# Mutating a nanobody against a bacterial thioesterase

The surface of interest on this bacterial thioesterase is a patch of β-strands, bordered by loops and a short stretch of helix. It mixes charged, polar and hydrophobic side chains. The binder is a nanobody of 116 residues with three recognition loops, CDR1 to CDR3.

Target sequence: MFNSKVTIKSLNKLRNNMVGHVGIEFLEVSEGFIKASMPVDERTTQPFGLLHGGASVVLAETLCSVGALLHIDQEDQVAVGQEINANHIKSVKNGLVYGEAKAIHMGKKTHVWETRIVDEENQLICISRMTVAIITKKK

Starting nanobody: QVQLVESGGGLVQPRGSLRLSCAASGFTFILDGMSWYRQAPGKEREMVSTISRSGSYTNYSDSVKGRFTISRDNAKNTVYLHMNSLKPEDTAVYYCNAGYRRDRPWGQGTQVTVSS

The predicted pose of the binder on its target:
């Protein structure tokens, strides 16, 4: 089911929106796996200069939504975010963070994806889980 | 295995300039985001500058902003740190690293010494 024709170059063209505004850059994609980086700067920090927890959730949401989209029949189906949760473990004040999303379950009606986000020293800063609804398109 | 080798350090007068290089050796694809760090004697290693894989995003610590410029040449798998207006406080061993992977240990670094 995975669309193996997708490239990192093609994914990074889909950033004329929030994904590009916060600086997300896709780095790897394979079956059940997708990785990206996000900067920690004025676009993604909260008022005291630390990475905004919501920015981490944007990264996780993006990875899981794109990951699910690449594993469905896009002619007949859409992937829609249903629920996301996150636990913020450590603060970060600069540099890049890296998110890796892995599919935990890819069913006919739902996907469950888990994202781990780390800093440049590989310290866990956020763990997130997302449920994606897979919906048949109406004609 | 990918190894990162720093070079370009040396002894320089205050207000001088240097260009540091960080070259990848071994067979691998274009490296992810890269950062320059520095460590002065008796101090903790600190981040100096970061660049994303494409080069579209850069960041600098407050102490070097406006004086240092990070860049990369992905065809050569090389990252640069252009240092201008150098100060004695910039004296340190400079390291580059892709940081997030345990299998990429720190290199030997390159010594930058700015005379007082």
């Amino acid at each position: 089911m995975f669309n193996s024709k997708v490239t990192i170059k093609s994914l990074n063209k889909l950033r004329n929106n929030m994904v590009g505004h916060v600086g997300i850059e896709f780095l790897e994609v394979s079956e059940g796996f997708i990785k990206a980086s996000m900067p920690v700067d004025e676009r993604t920090t909260q008022p005291f200069g630390l990475l905004h927890g919501g920015a981490s959730v944007v990264l996780a949401e993006t990875l899981c939504s794109v990951g699910a989209l690449l594993h469905i029949d896009q002619e007949d189906q859409v992937a829609v975010g249903q629920e996301i949760n996150a636990n913020h473990i450590k603060s970060v004040k600069n540099g890049l963070v890296y998110g890796e999303a892995k599919a935990i379950h890819m069913g006919k009606k739902t996907h469950v994806w888990e994202t781990r986000i780390v800093d440049e020293e590989n310290q866990l800063i956020c763990i997130s889980r997302m449920t994606v609804a897979i919906i048949t398109k109406k004609k | 295995q990918v190894q990162l080798v720093e070079s370009g350090g040396g002894l320089v007068q205050p207000r001088g300039s240097l260009r540091l290089s960080c070259a990848a050796s071994g067979f691998t694809f274009i490296l992810d985001g890269m950062s320059w760090y520095r460590q002065a004697p008796g101090k903790e290693r600190e981040m100096v500058s970061t660049i994303s894989r494409s080069g579209s995003y850069t960041n600098y610590s407050d102490s070097v902003k406006g004086r240092f410029t990070i860049s990369r040449d992905n065809a050569k798998n090389t990252v640069y740190l252009h240092m201008n207006s150098l100060k004695p406080e910039d004296t340190a061993v400079y390291y580059c690293n892709a940081g997030y992977r345990r299998d990429r240990p720190w290199g030997q670094g390159t010594q930058v010494t700015v005379s007082s």

Numbering runs sequentially along each chain and follows no antibody scheme. All structures and binding outcomes here are computed, and none is measured.

Each step mutates the incumbent, the best design so far, and is judged against it. The first incumbent is the starting nanobody, which the model cannot place on the target with confidence.

## The three CDR loops

Step 1. What does G99→A, in the binder's CDR3, do to binding?

Result: It weakens predicted binding. Alanine adds a methyl group and restricts a backbone that glycine leaves flexible. Neither version has a reliable pose, so no contact can explain the loss.

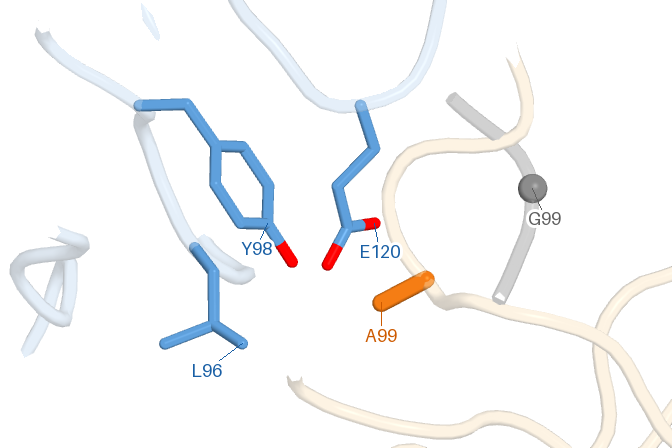
G99→A with target L96, Y98 and E120, the old binder laid onto the new pose; close-ups show old side chains in gray, new ones in orange and target residues in blue. Each close-up shows one of several predicted models, with close polar atoms joined by dashes; the description keeps to bonds found in a majority of the models.

Step 2. Give a verdict on T50→Q, at the start of CDR2: tighter, looser or the same binding?

Result: Looser, by prediction. A short, branched side chain gives way to a longer, flexible amide. The binder's placement stays uncertain, and the cause of the drop is unknown.

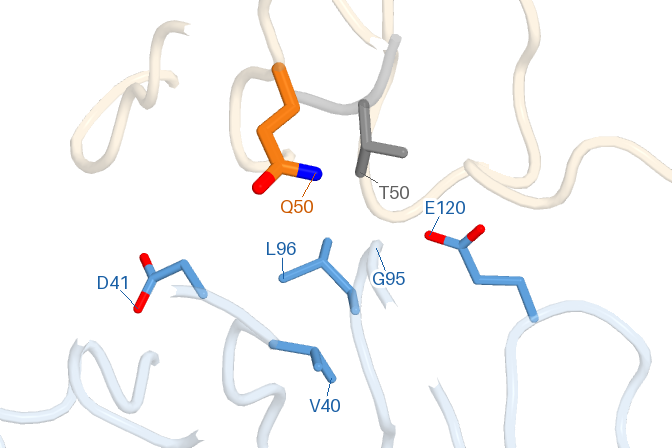
T50→Q with target V40, D41, G95, L96 and E120.

Step 3. Does N59→D, at the far end of CDR2, damage binding to the target?

Result: It does; modelled binding suffers. Aspartate keeps the shape of asparagine but adds a negative charge. That might be unwelcome on a surface with several acidic residues, though there is no dependable pose to check.

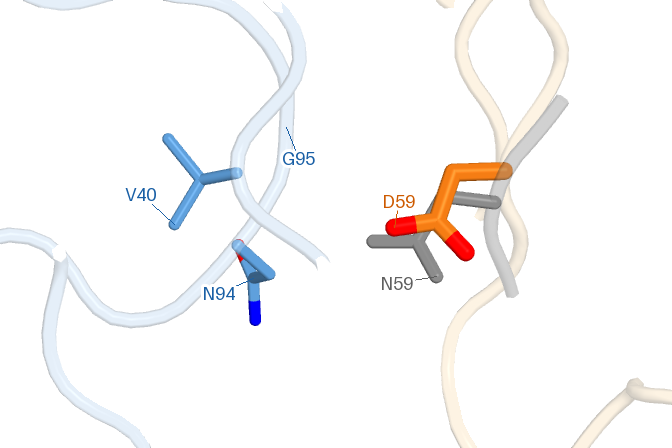
N59→D with target V40, N94 and G95.

Step 4. Is there any binding benefit from D32→E in CDR1?

Result: None. It is a predicted liability. The acid keeps its charge and reaches one carbon farther, yet the binder still finds no clear seat on the target.

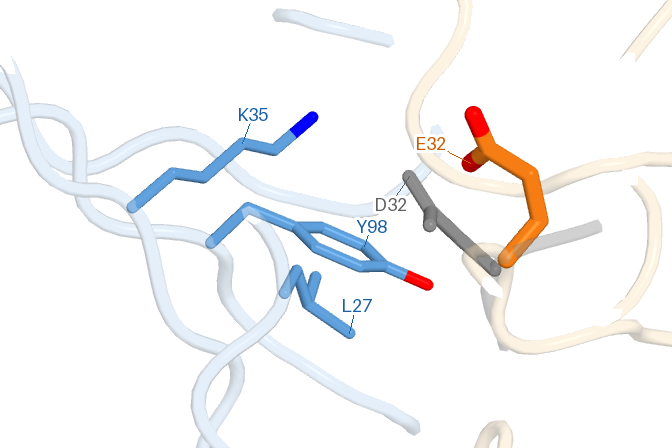
D32→E with target L27, K35 and Y98.

Step 5. In your opinion, does R53→N in CDR2 push affinity up or down?

Result: Down, the model suggests. A small, neutral amide replaces a long, positive side chain. Removing the charge in this way leaves the pose unresolved.

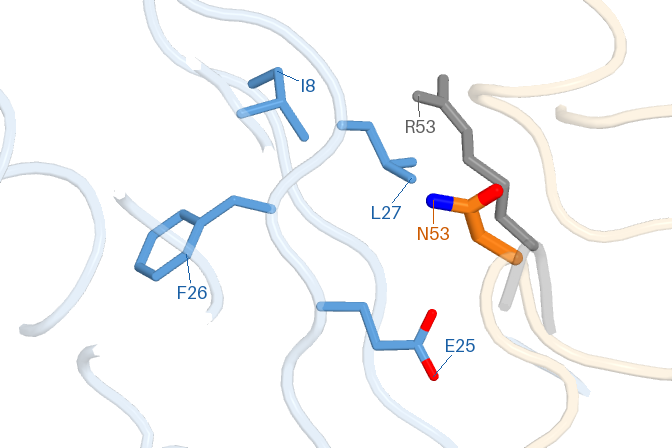
R53→N with target I8, E25, F26 and L27.

Step 6. What does R53→K, at the same position, do to binding?

Result: Binding is computed to weaken. Lysine keeps the charge and much of the reach of arginine, but offers fewer hydrogen-bond donors. With no trustworthy contacts, it is unclear whether that difference matters.

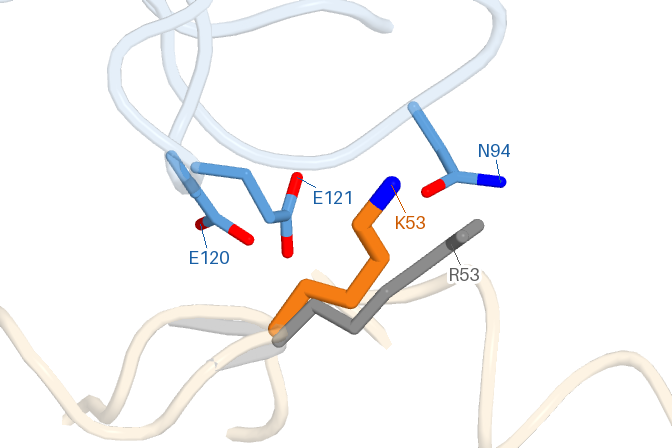
R53→K with target N94, E120 and E121, the old binder laid onto the new pose.

Step 7. What is your verdict on S52→K, next door in CDR2: tighter, looser or the same?

Result: Looser in the model. Lysine needs much more room than serine and brings a positive charge. The pose remains undefined, so the effects of size and charge cannot be separated.

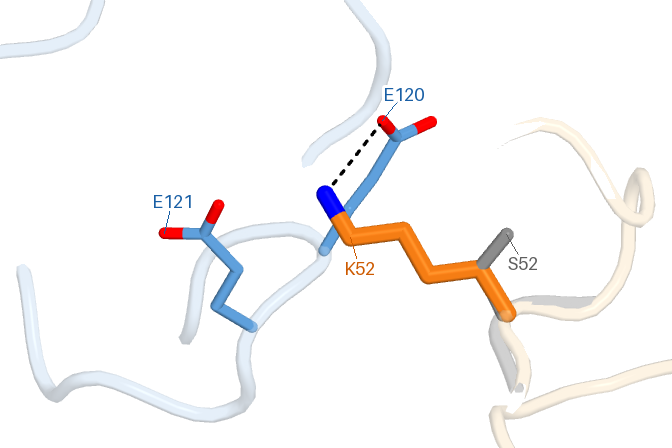
S52→K with target E120 and E121, the old binder laid onto the new pose.

Step 8. Assess whether T50→F in CDR2 damages binding.

Result: It does, according to the prediction. An aromatic ring offers a broad hydrophobic face, but no credible interface forms around it. Both a polar and a nonpolar enlargement of T50 have now fallen short.

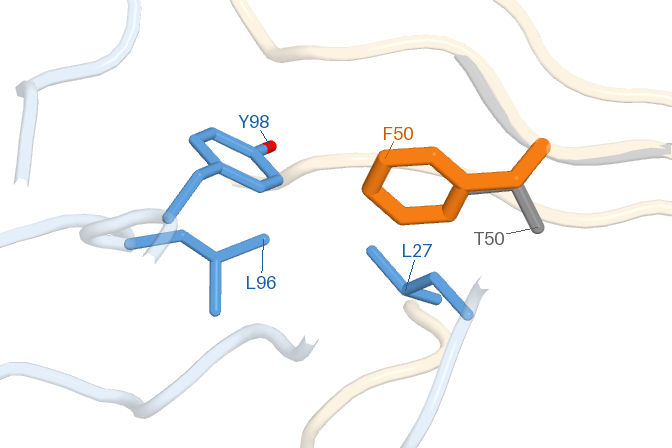
T50→F with target L27, L96 and Y98, the old binder laid onto the new pose.

Step 9. Does any benefit come from T50→Y/S52→T/S56→Y/G99→D, spread over CDR2 and CDR3?

Result: None; the set is expected to hurt binding. It adds two rings, a methyl group and a negative charge without settling the pose. No single mutation can be blamed, and the starting nanobody remains the incumbent.

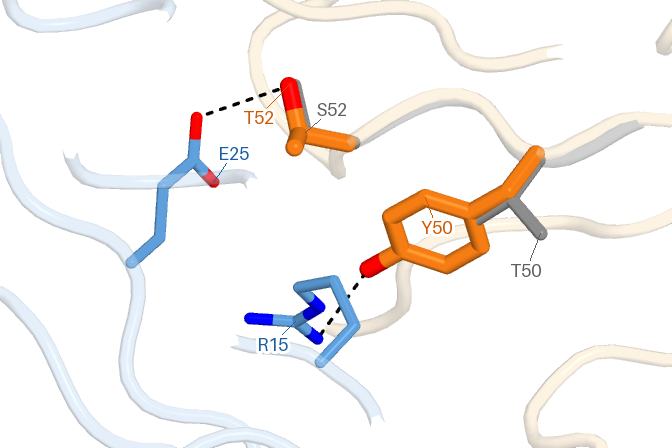
T50→Y/S52→T with target R15 and E25, the old binder laid onto the new pose.

## CDR2 and its neighboring loops

Step 10. Which way does R53→L in CDR2 push affinity, up or down?

Result: Up, by prediction. The binder now has a credible pose, in which its L53 rests against target L27 and makes a backbone hydrogen bond to target E25.

Leucine against leucine is a natural hydrophobic pairing. Arginine, lysine and asparagine all end in polar groups that are costly to shield from water, which may be why none of them gives a settled pose. R53→L is carried forward.

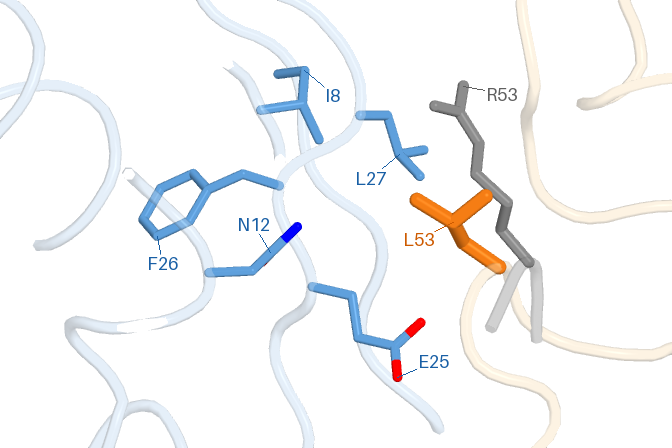
R53→L with target I8, N12, E25, F26 and L27.

Step 11. What does L31→P/G33→A/S54→M/G99→R, involving all three loops, do to binding?

Result: It strengthens modelled binding. In CDR3, G99 only grazes target Y98, whereas R99 lies against that ring and hydrogen-bonds to target N122 and the backbone of target E120. Arginine suits such a spot because its long stem can pack while its tip donates hydrogen bonds.

In CDR2, M54 gives up the serine's side-chain hydrogen bond to target E25, keeps the backbone one, and packs against target N12 and E25. CDR1's two mutations add little contact: P31 loses the faint touch of L31 on target L27, and A33 merely brushes target L96 and Y98.

The pose also shifts. Binder D32 comes to rest on target L27, while binder S52 and S56 gain hydrogen bonds to target E25 and the G23 backbone, respectively. Binder T50 loses its contacts with target L96 and E120. The credit belongs to the set as a whole, and all four mutations join the incumbent.

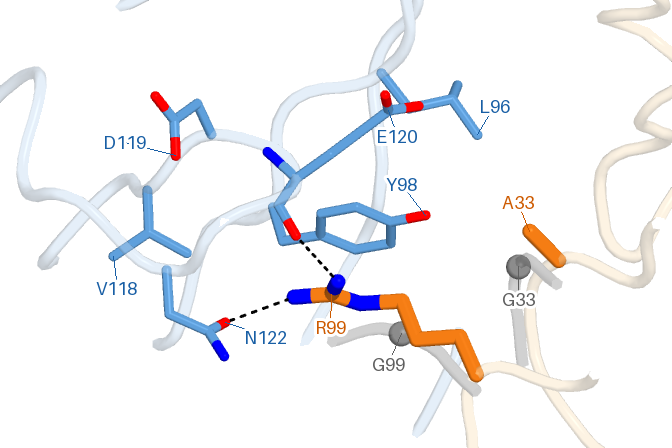
G99→R/G33→A with target L96, Y98, D119, E120 and N122.

Step 12. Give a verdict on D32→V/A33→Y/S56→T/R102→K, again across all three loops: tighter, looser or the same?

Result: Far looser, as computed. The model can no longer place the binder reliably. In the incumbent, binder D32 packs against target L27 and forms a salt bridge with target K35. Binder S56 hydrogen-bonds to target E25, R43 and the G23 backbone, while binder R102 only skims target E100.

Valine cannot form the salt bridge, tyrosine may not fit where alanine sits, and threonine's extra methyl could disturb the hydrogen bonds at position 56. These are suspicions, since no mutation is isolated. The incumbent stays.

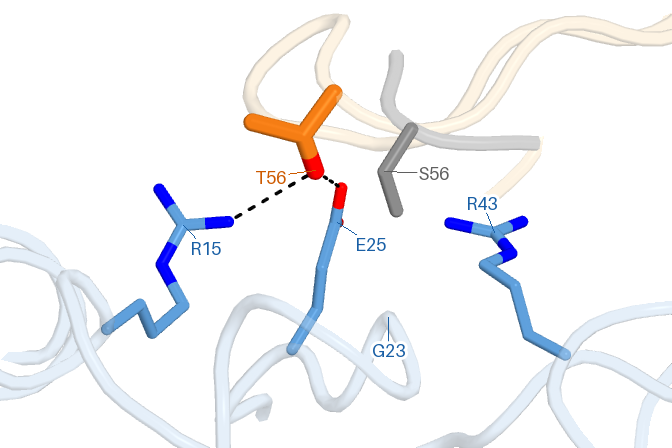
S56→T with target R15, G23, E25 and R43.

Step 13. Assess whether F29→L/L53→M/M54→L/Y57→D, in CDR1 and CDR2, damages binding.

Result: It does; predicted binding declines. Binder Y57 packs across target P39, G95 and L96. D57 touches target G23 and P39 instead and forms a salt bridge with target R43, but it also sits near the like charge of target E25. Beside it, binder S56 loses its hydrogen bond to the target's G23 backbone and its own backbone bonds to E25 and R43.

Binder M53 packs on target I8 and L27 but lacks the backbone bond to E25. L54 keeps the contacts of M54, and L29 loses only a slight touch on target E28. Elsewhere, binder A33, T50 and N59 gain contacts with target Y98, L96 and the V40 backbone, respectively.

The disturbed network around E25 is a plausible cause, although the blame cannot be divided among four mutations. None is kept.

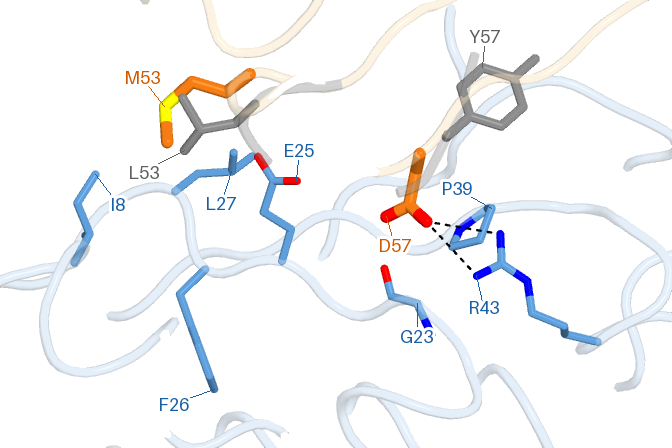
Y57→D/L53→M with target I8, G23, E25, L27, P39 and R43.

## The target surface from L27 to Y98

Step 14. Is there any binding benefit from D32→W in CDR1?

Result: Yes, a predicted benefit. Aspartate packs on target L27 and pairs with the charge of target K35. Tryptophan gives up that salt bridge but lies across target L27, K35 and Y98 together.

A leucine, a lysine's hydrocarbon stem and a tyrosine ring make a good bed for a large aromatic group. The wider packing probably outweighs the lost charge pair. It also suggests that the missing salt bridge need not explain the loss in step 12, where the much smaller valine occupies this position. D32→W enters the incumbent.

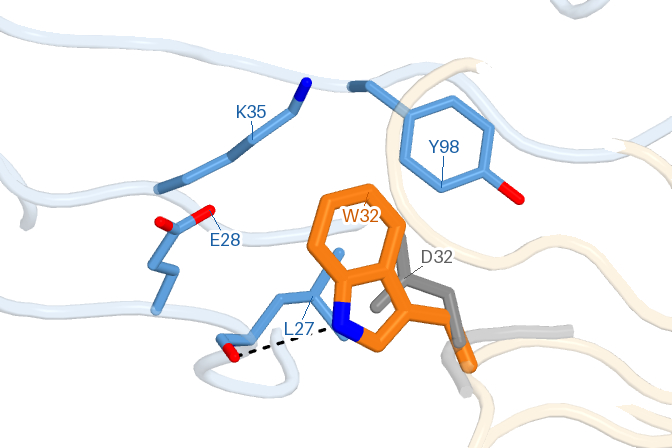
D32→W with target L27, E28, K35 and Y98.

Step 15. Do you expect S52→R in CDR2 to push affinity up or down?

Result: Sharply down in the model. Binder S52 hydrogen-bonds to target E25, so arginine might seem a promising salt-bridge partner, yet the variant has no dependable pose at all.

The likely reason is that the site has room only for a small side chain. This fits the loss with lysine in step 7, although that comes from a different background. The incumbent keeps its serine.

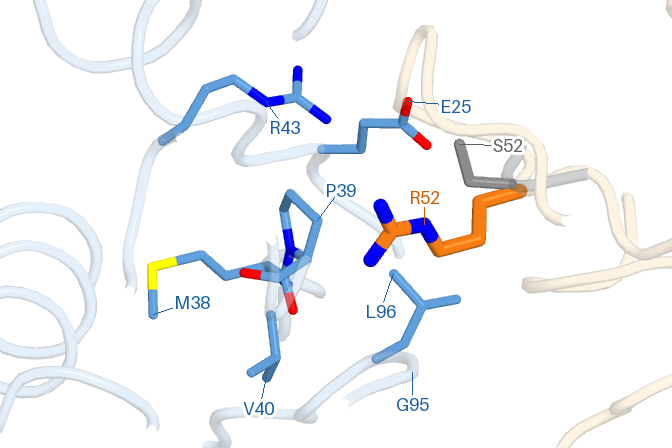
S52→R with target E25, M38, P39, V40, R43 and L96, the variant laid onto the earlier design's pose.

Step 16. What does Y57→W in CDR2 do to binding?

Result: It weakens computed binding. Tryptophan covers the same target residues as tyrosine, namely P39, G95 and L96, so the contacts do not explain the decline. The larger ring finds no additional partner, and Y57 stays.

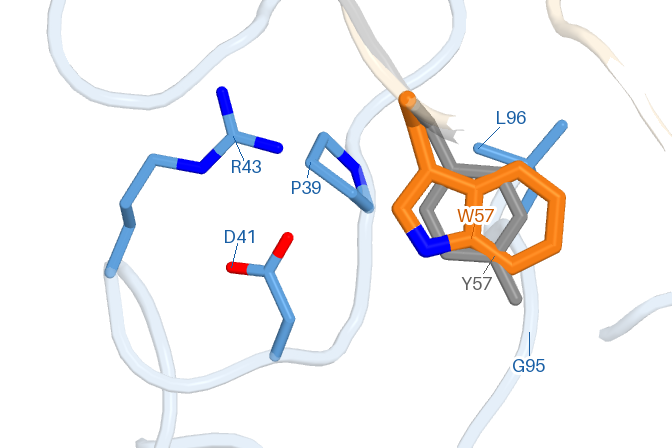
Y57→W with target P39, D41, R43, G95 and L96.

## The whole interface

The best design is the incumbent from step 14, carrying L31→P/D32→W/G33→A/R53→L/S54→M/G99→R. Its predicted binding is far better than that of the starting nanobody, though confidence in the interface is only moderate.

Final nanobody: QVQLVESGGGLVQPRGSLRLSCAASGFTFIPWAMSWYRQAPGKEREMVSTISLMGSYTNYSDSVKGRFTISRDNAKNTVYLHMNSLKPEDTAVYYCNARYRRDRPWGQGTQVTVSS

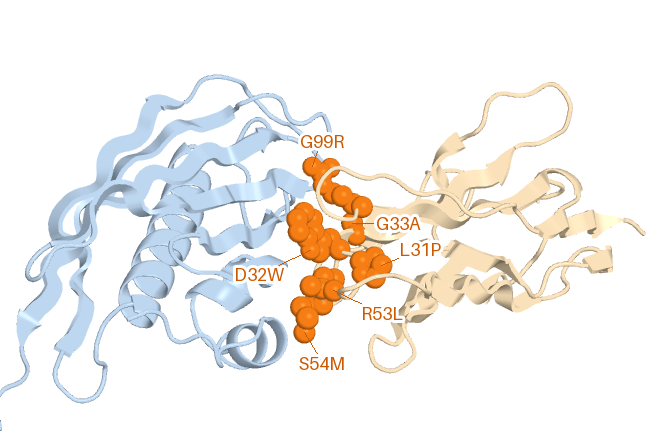
The final complex, with the target in pale blue, the binder in pale orange and side chains that differ from the start as orange spheres.

The predictions favor a binder that surrounds target E25 with hydrogen bonds from CDR2. The backbone of binder residues 53 to 56 supplies them, along with the small hydroxyl side chains of S52 and S56.

Around that center, the model prefers nonpolar packing: leucine at binder position 53 against target L27, tryptophan at 32 across target L27, K35 and Y98, and tyrosine at 57 over target P39, G95 and L96. Binder M54 covers target N12, R15 and E25, though its contribution is never tested alone.

CDR3 meets the target with arginines, whose individual worth is also untested. Binder R99 packs on target Y98 and bonds to N122 and the E120 backbone. Binder R104 bonds to that same backbone, and binder R101 forms a salt bridge with target E28.

The predictions argue against long, positive side chains at binder position 52, polar ones at 53 and a larger ring at 57. More tentatively, they disfavor an acid at 57, close to target E25, and extra bulk at 50.